# Side-chain replacements in a minibinder against an anti-sigma factor antagonist

The target is an anti-sigma factor antagonist from Amycolatopsis.

Target sequence: MHTLNDVRIEAELRQDGILLARTAGELDALGAPVLRDYLDTGLGTSDFVLDLEDVTFLGSSGLQVLLDTDAATTRRGQRWAVVGSHRAVTRPIELTGLAGLLPLRPDVPAAISWLTLPRPAAAAH

Starting binder sequence: PTLEELLKDIPKDDREYLIRFLKEGVEYVRKKYREELKKGKFSKKTKEEIIKELSKYANMPKVFKEQGIAPEVKKVLEKMFEEN

A model of the two together, with the target as the first chain:
Amino acid sequence: MHTLNDVRIEAELRQDGILLARTAGELDALGAPVLRDYLDTGLGTSDFVLDLEDVTFLGSSGLQVLLDTDAATTRRGQRWAVVGSHRAVTRPIELTGLAGLLPLRPDVPAAISWLTLPRPAAAAH
Amino acid sequence: PTLEELLKDIPKDDREYLIRFLKEGVEYVRKKYREELKKGKFSKKTKEEIIKELSKYANMPKVFKEQGIAPEVKKVLEKMFEEN
Repeated sequence: MHTLNDVRIEAELRQDGILLARTAGELDALGAPVLRDYLDTGLGTSDFVLDLEDVTFLGSSGLQVLLDTDAATTRRGQRWAVVGSHRAVTRPIELTGLAGLLPLRPDVPAAISWLTLPRPAAAAH
Repeated sequence: PTLEELLKDIPKDDREYLIRFLKEGVEYVRKKYREELKKGKFSKKTKEEIIKELSKYANMPKVFKEQGIAPEVKKVLEKMFEEN
């Protein structure tokens, strides 16, 4: 359980083998390390969805965690998606130009559908 | 110039977020190098690492590049790191 400083993370392994991790709270300098620690220790090798819909602030530290996660998953050949349609998530990603670099989807069903599609041989997204 | 002055042409809600974004970045780097800050001594390699990390934050927002202010933002972050 990773509920320090108002960041909460709950995860379930779906029947289709995709891990769904739901995050709530503020992903700032205090909260982002909680998410980083979870992602470093809790994911194994499953493809996963990181659901940020209950995140209320996505700061520079939180964005760095997402970028580091994308680099790590690409290196491992692991696919993932990040979910957020709320402005607290989407606006920081837009302002930093990361929408084309992160596998952002509007909701969990869209993320799952994307993860279950056959992937081109050379692409990680 | 202050961050408020540098970002004055950015719409208010985005400006407020970006100021918090930049301050958070400096605070993270100051925490990471807290012992070096206490001593007041940095190796050349460590100074280069700090500048590289601060430069990352100055270059992440697209609008800073589009408005040509990223170099000035970087200088303000360096000053903030050293003064606080």

All structures and binding effects described here are computational predictions, not experimental measurements.

## The flanks of the interface and the target's acidic patch

The first mutant combines Tyr28Ala in binder helix 2 with Lys62Met in helix 4. Tyr28 has no lasting contact with the target, while Lys62 lies against target Thr96 and Gly97 and shares a backbone hydrogen bond with Leu95. Predicted affinity increases, and the mutant becomes the parent, the design on which further replacements are made. Met62 keeps the same contacts, and Ala28 grazes target Ala29 and Ser61. The smaller residue may let helix 2 settle closer, but neither replacement can be credited alone.

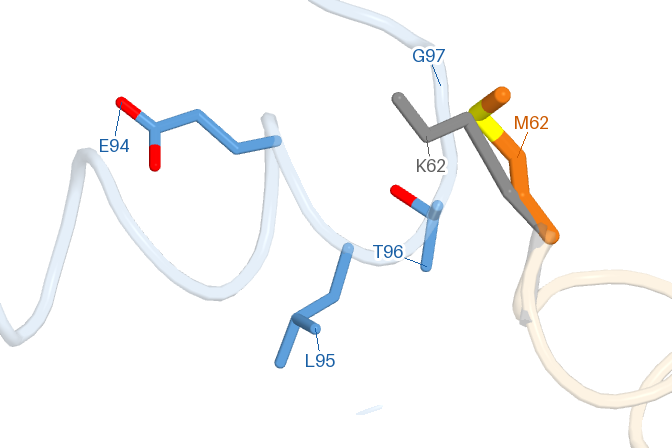
Lys62Met beside target Leu95, Thr96 and Gly97, with the old side chain in gray, the new one in orange and target residues in blue. Dashes in these pictures mark polar contacts in a single prediction; the text goes by what most predictions agree on, which may be fewer bonds.

Arg20Glu in helix 2 is paired with Pro61Asn in the loop before helix 4. Arg20 forms a salt bridge with target Glu26 and rests on Phe57, whereas Pro61 only brushes target Leu95 and Thr96. Predicted affinity decreases sharply. Glu20 makes no stable contact, Asn61 remains marginal, and the backbones of binder Phe21 and Gly25 lose their hydrogen bonds to target Ser60. Repulsion from target Glu26 and Asp28 is plausible, although losing the proline may also matter.

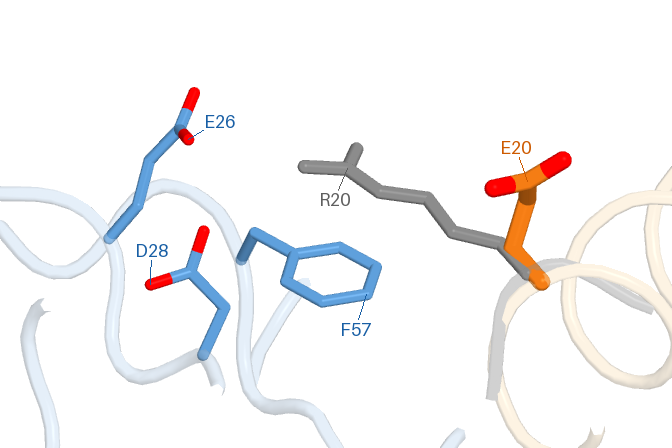
Arg20Glu with target Glu26, Asp28 and Phe57.

Farther along helix 2, Lys31Leu replaces a lysine that scarcely reaches target Ala29. Predicted affinity increases, and Leu31 is carried into the new parent. The leucine packs against Ala29, as binder Ala28 now does, and binder Glu24 gains contact with target Ser61. A compact nonpolar side chain probably suits the alanine's methyl group better than a flexible, charged one.

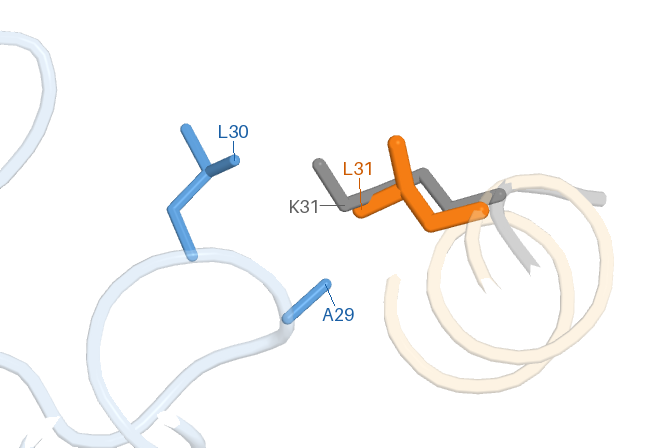
Lys31Leu next to target Ala29 and Leu30.

## Helix 3 and the surrounding positions

Tyr57Gln and Pro61Glu together alter a helix 3 tyrosine lying on target Ser60 and the proline that skims target Leu95 and Thr96. The result is a large decrease in predicted affinity. Gln57 makes only glancing contacts, Glu61 has no persistent partner, and hydrogen bonds from binder Phe21 to target Ser60 and from binder Lys56 to target Gln64 disappear. A looser loop or poorer packing at position 57 could be responsible.

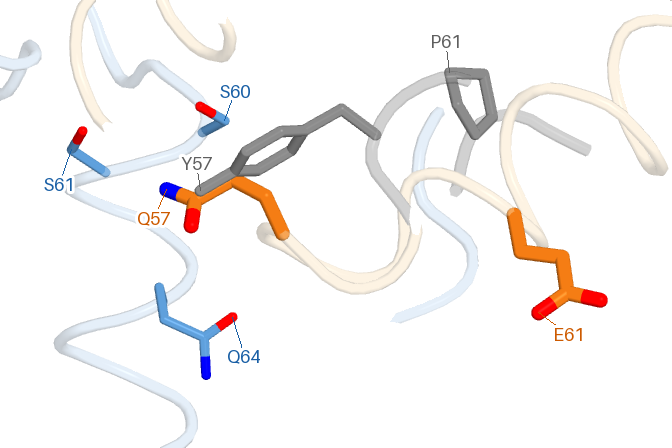
Tyr57Gln and Pro61Glu with target Ser60, Ser61 and Gln64, the old binder superimposed on the new pose.

The next mutant carries Asp14Ser and Met60Gly. Asp14, early in helix 2, forms salt bridges with target Arg87 and Arg91 and touches Leu95; Met60, in helix 3, packs against target Leu63. Predicted affinity decreases steeply. Ser14 retains only the Leu95 contact, and Gly60 leaves Leu63, as does binder Phe21. Charge pairing and hydrophobic packing are lost together, so either may account for the result.

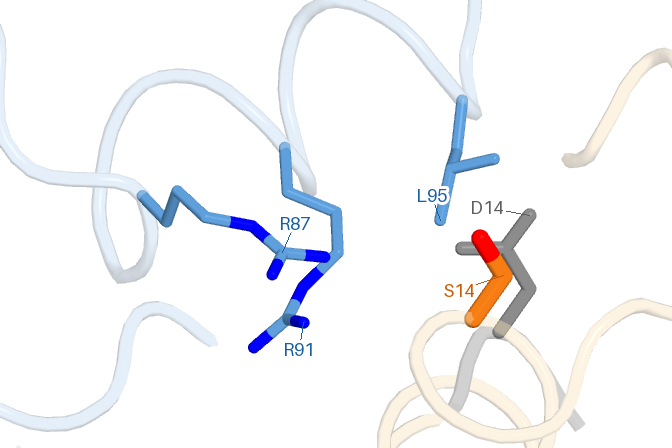
Asp14Ser with target Arg87, Arg91 and Leu95.

In helix 5, Glu78Ile replaces a residue with no regular contact with the target. Predicted affinity is essentially unchanged, and the parent is retained. The isoleucine also stays off the interface, which probably explains why so different a side chain is tolerated.

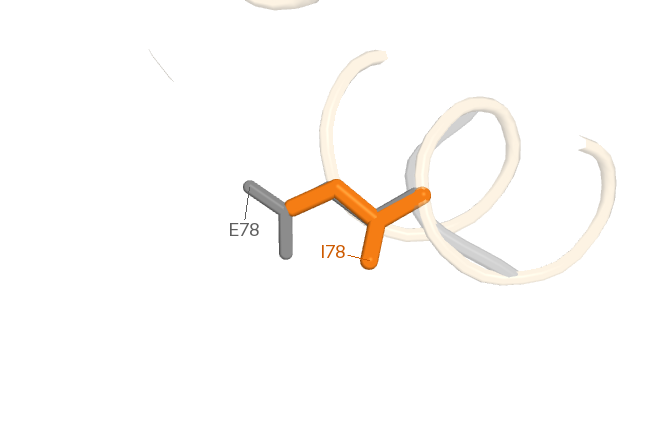
Glu78Ile, with no target residue near enough to be shown.

Glu27Val in helix 2 is combined with Met60Asp. In the parent, Glu27 lies against target Ala29 and Met60 against target Leu63. This pair decreases predicted affinity. Val27 loses touch with the target, Asp60 merely brushes target Leu95 and Thr96, and binder Glu24 gives up part of its hold on target Gly59 to Ser61. A short, charged side chain is probably a poor partner for leucine, though its effect cannot be separated from that of Val27.

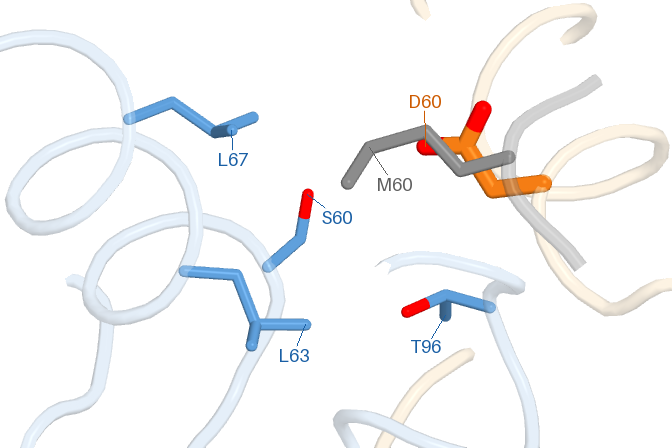
Met60Asp among target Ser60, Leu63, Leu67 and Thr96.

## Helix 2 along target Ala29 and Phe57 to Ser61

Glu24Thr is made together with Met60Asn, which again replaces the partner of target Leu63. Binder Glu24 nestles among target Asp28, Ala29 and Gly59 to Ser61, hydrogen bonding to the backbone of Ala29 and to the backbones and side chains of both serines. Predicted affinity decreases greatly. Thr24 contacts only target Phe57, and Asn60 no longer packs against Leu63. Threonine is probably too short to rebuild the polar network, although the missing methionine may add to the loss.

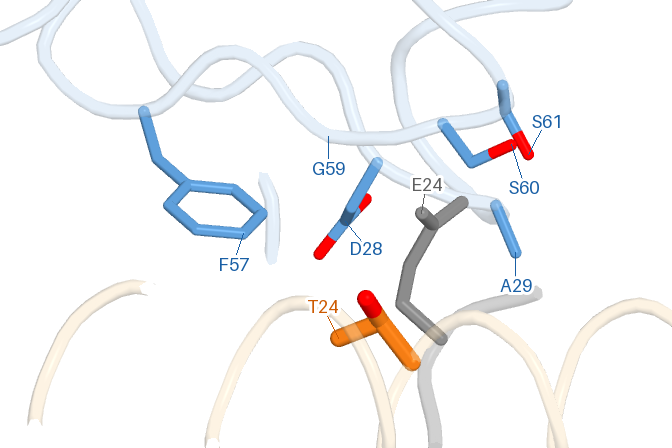
Glu24Thr with target Asp28, Ala29, Phe57 and Gly59 to Ser61.

Glu27Arg and Leu31Phe both replace residues that rest on target Ala29. A decrease in predicted affinity follows. Arg27 only grazes Ala29, Phe31 finds no stable contact, and binder Glu24 loses some packing and its bond to the target Ser60 backbone while sitting near the like charge of Asp28. The aromatic ring may fit this edge less well than leucine, but the arginine could also disturb the helix's position.

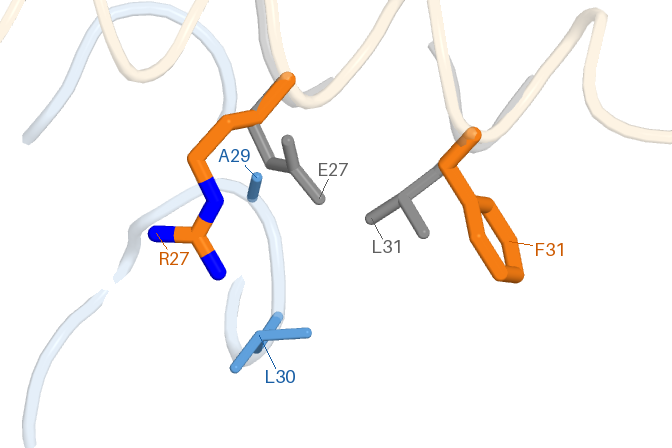
Glu27Arg and Leu31Phe near target Ala29 and Leu30.

On its own, Glu24Lys reverses the charge of the residue that hydrogen bonds to target Ala29, Ser60 and Ser61. Predicted affinity decreases sharply. Lys24 forms salt bridges with target Glu26 and Asp28 and touches Phe57, but the original network is gone, and binder Phe21 parts from target Leu63 and Thr96. The site apparently needs a well-placed hydrogen bond acceptor more than a charge complementary to the nearby acids.

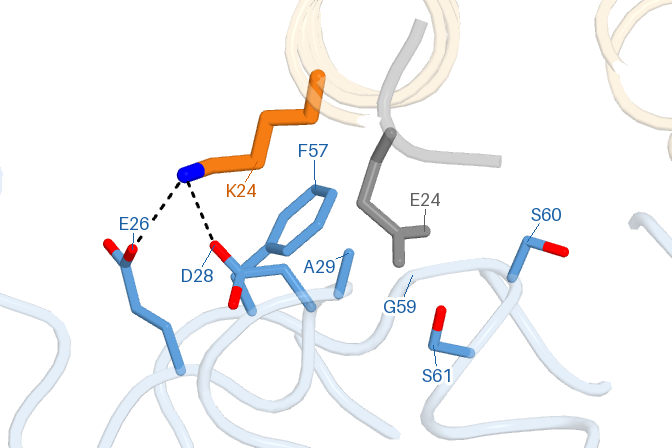
Glu24Lys with target Glu26, Asp28, Ala29, Phe57, Ser60 and Ser61.

Tyr17Phe and Arg20Phe change neighbouring turns of helix 2. Tyr17 packs against target Phe57, Pro92 and Leu95 and hydrogen bonds to the Leu58 backbone, while Arg20 engages target Glu26 and Phe57. The mutant shows a large decrease in predicted affinity. Phe17 keeps only Pro92 and Leu95, Phe20 keeps only Phe57, and binder Asp14 loses its salt bridge to target Arg87. Removal of the tyrosine hydroxyl is a likely cause, though a new ring at position 20 may contribute.

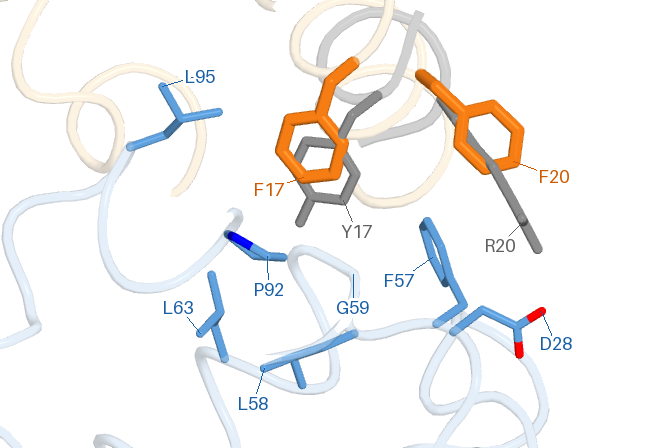
Tyr17Phe and Arg20Phe with target Phe57, Leu58, Pro92 and Leu95.

## The binder loops and the helix 3 edge

Phe42Leu shrinks a loop residue that has no sustained contact with the target. Predicted affinity stays about level, and the replacement is not kept. Leu42 is likewise outside the interface, and presumably fills a similar hydrophobic role within the binder.

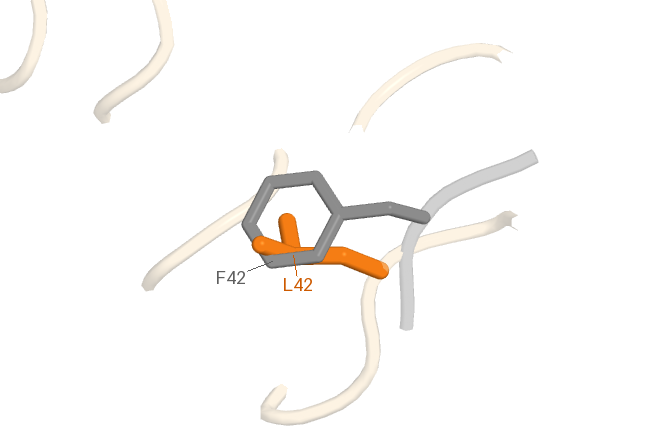
Phe42Leu, with no target residue close enough to draw.

Tyr57Ile exchanges the helix 3 ring lying on target Ser60 for a branched aliphatic side chain. Predicted affinity increases, making this mutant the parent. Ile57 itself only skims target Ser60 and Gln64, but binder Phe21, Glu24 and Met60 gain packing against target Gly59, Phe57 and Ser60, respectively. Binder backbone hydrogen bonds to Ser60 are lost, as is the packing of Glu24 on target Ser61. The benefit may therefore come from a resettling of neighbouring residues.

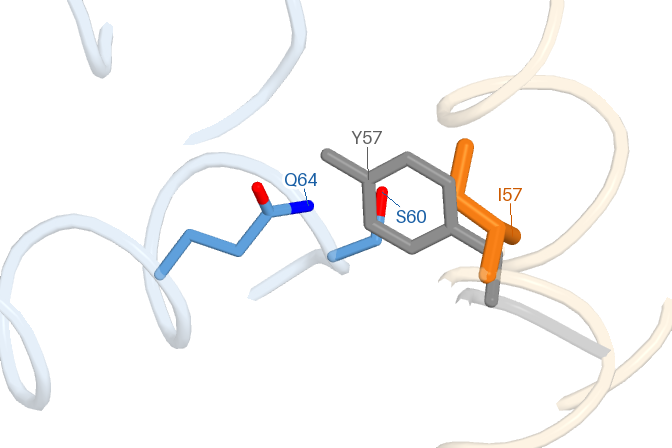
Tyr57Ile beside target Ser60 and Gln64.

Pro61Tyr puts an aromatic residue in the loop, where proline lightly touches target Leu95 and Thr96. Predicted affinity decreases strongly. Tyr61 packs against both residues, while binder Met62 loses target Thr96 and binder Lys56 loses target Gln64. Proline's restricted backbone probably holds the adjoining helices in place, an interpretation consistent with the double mutants containing Asn61 or Glu61.

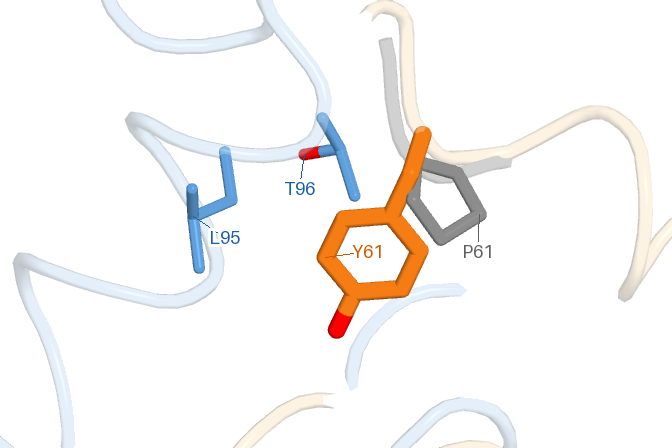
Pro61Tyr with target Leu95 and Thr96.

## The central face and its margins

Arg20Leu replaces the arginine that pairs with target Glu26 and lies on Phe57. There is little change in predicted affinity, and the parent stands. Leu20 preserves the Phe57 contact without the salt bridge. That bridge thus seems dispensable, suggesting that the earlier losses involving position 20 reflect the particular residues introduced or their accompanying replacements.

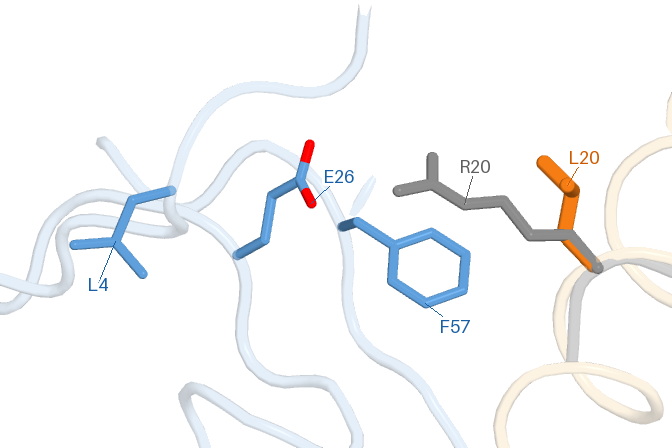
Arg20Leu with target Leu4, Glu26 and Phe57.

Glu24Ile and Glu27Lys replace, respectively, the glutamate bonded to target Ala29, Ser60 and Ser61 and the one resting on Ala29. Predicted affinity decreases by a wide margin. Ile24 packs against target Asp28 and Phe57, and Lys27 hardly reaches Ala29. Isoleucine cannot form side-chain hydrogen bonds, so loss of the network is the likeliest cause, as with threonine and lysine at position 24, although Lys27 may contribute.

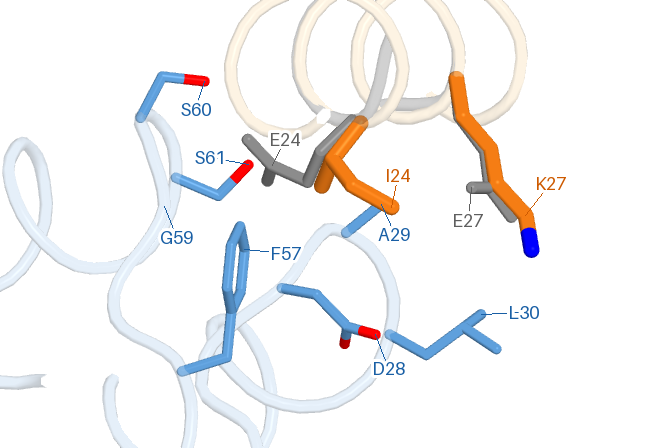
Glu24Ile and Glu27Lys with target Asp28, Ala29, Phe57, Ser60 and Ser61.

Lys56Asn in helix 3 accompanies Met62Lys, which restores the starting residue. Lys56 lies against target Gln64, and Met62 contacts target Thr96 and Gly97 while bonding to the Leu95 backbone. Predicted affinity is about the same, and neither replacement is kept. Asn56 disengages and Lys62 loses Thr96, but the backbone bond persists. Position 62 may act chiefly through its main chain, which would point, without proof, to Tyr28Ala as the source of the first mutant's gain.

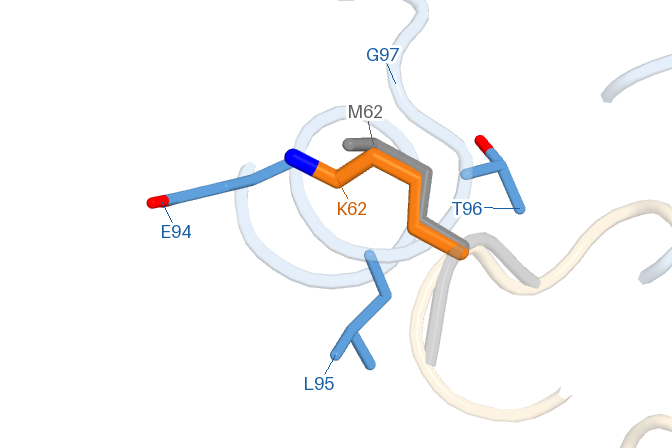
Met62Lys alongside target Glu94 to Gly97.

Phe21Ser removes a helix 2 ring that packs against target Gly59, Ser60 and Thr96. Predicted affinity holds roughly steady, and the parent keeps its phenylalanine. Ser21 hydrogen bonds with target Ser60, and binder Tyr17 gains packing against target Leu58. These interactions may offset the lost aromatic surface.

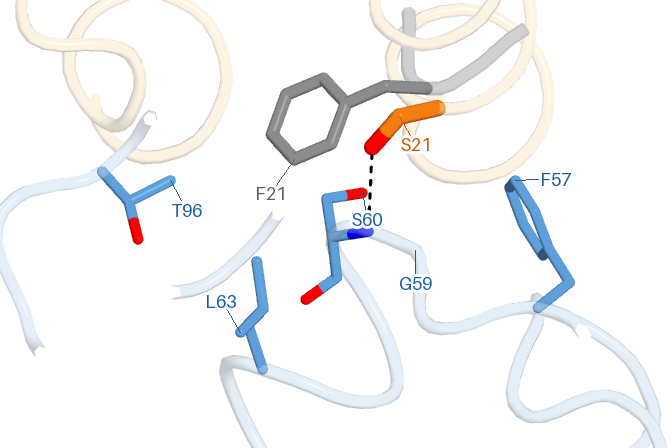
Phe21Ser with target Gly59, Ser60, Leu63 and Thr96.

Glu27Trp introduces a bulky ring where glutamate touches target Ala29. No appreciable change in predicted affinity results, and the parent is retained. Trp27 spreads over target Asp28, Ala29 and Leu30, while binder Lys56 loses target Gln64. The contacts do not clearly explain why the broader packing brings no gain.

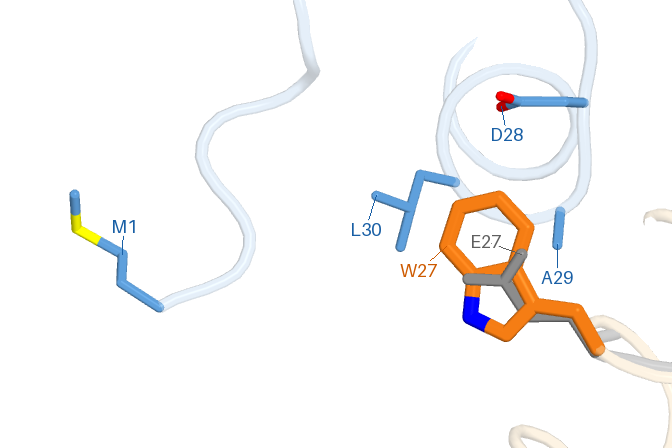
Glu27Trp with target Asp28, Ala29 and Leu30.

## The interface as a whole

The best design of the series carries Tyr28Ala, Lys31Leu, Tyr57Ile and Lys62Met. Its predicted affinity is greatly increased over the starting binder, and its interface is modelled with confidence.

Final binder sequence: PTLEELLKDIPKDDREYLIRFLKEGVEAVRLKYREELKKGKFSKKTKEEIIKELSKIANMPMVFKEQGIAPEVKKVLEKMFEEN

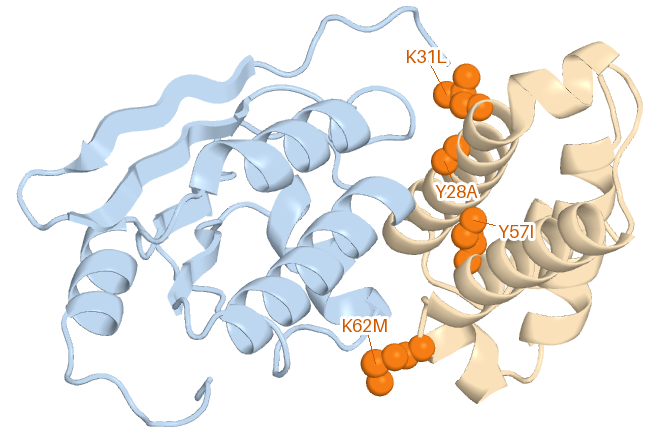
The final complex, with the target in pale blue, the binder in pale orange and side chains that differ from the start as orange spheres.

The predictions favor a binder anchored through helix 2. The clearest preference is for glutamate at position 24, accepting hydrogen bonds from target Ala29, Ser60 and Ser61. Paired replacements also support an acidic residue at 14 facing target Arg87 and Arg91, tyrosine at 17 bonding to the target Leu58 backbone, and methionine at 60 against target Leu63. Around these, the preferred residues are proline at 61, leucine at 31, isoleucine at 57 and probably alanine at 28. Binder positions 20, 21, 27 and 62 allow more freedom, tolerating leucine, serine, tryptophan and lysine, respectively.

The predictions argue against replacing binder Glu24 or Pro61, even when the substitute makes new salt bridges or packs more closely. With less certainty, they also disfavor an acid at 20, a short or polar residue at 60, an aromatic ring at 31 and loss of the hydroxyl at 17.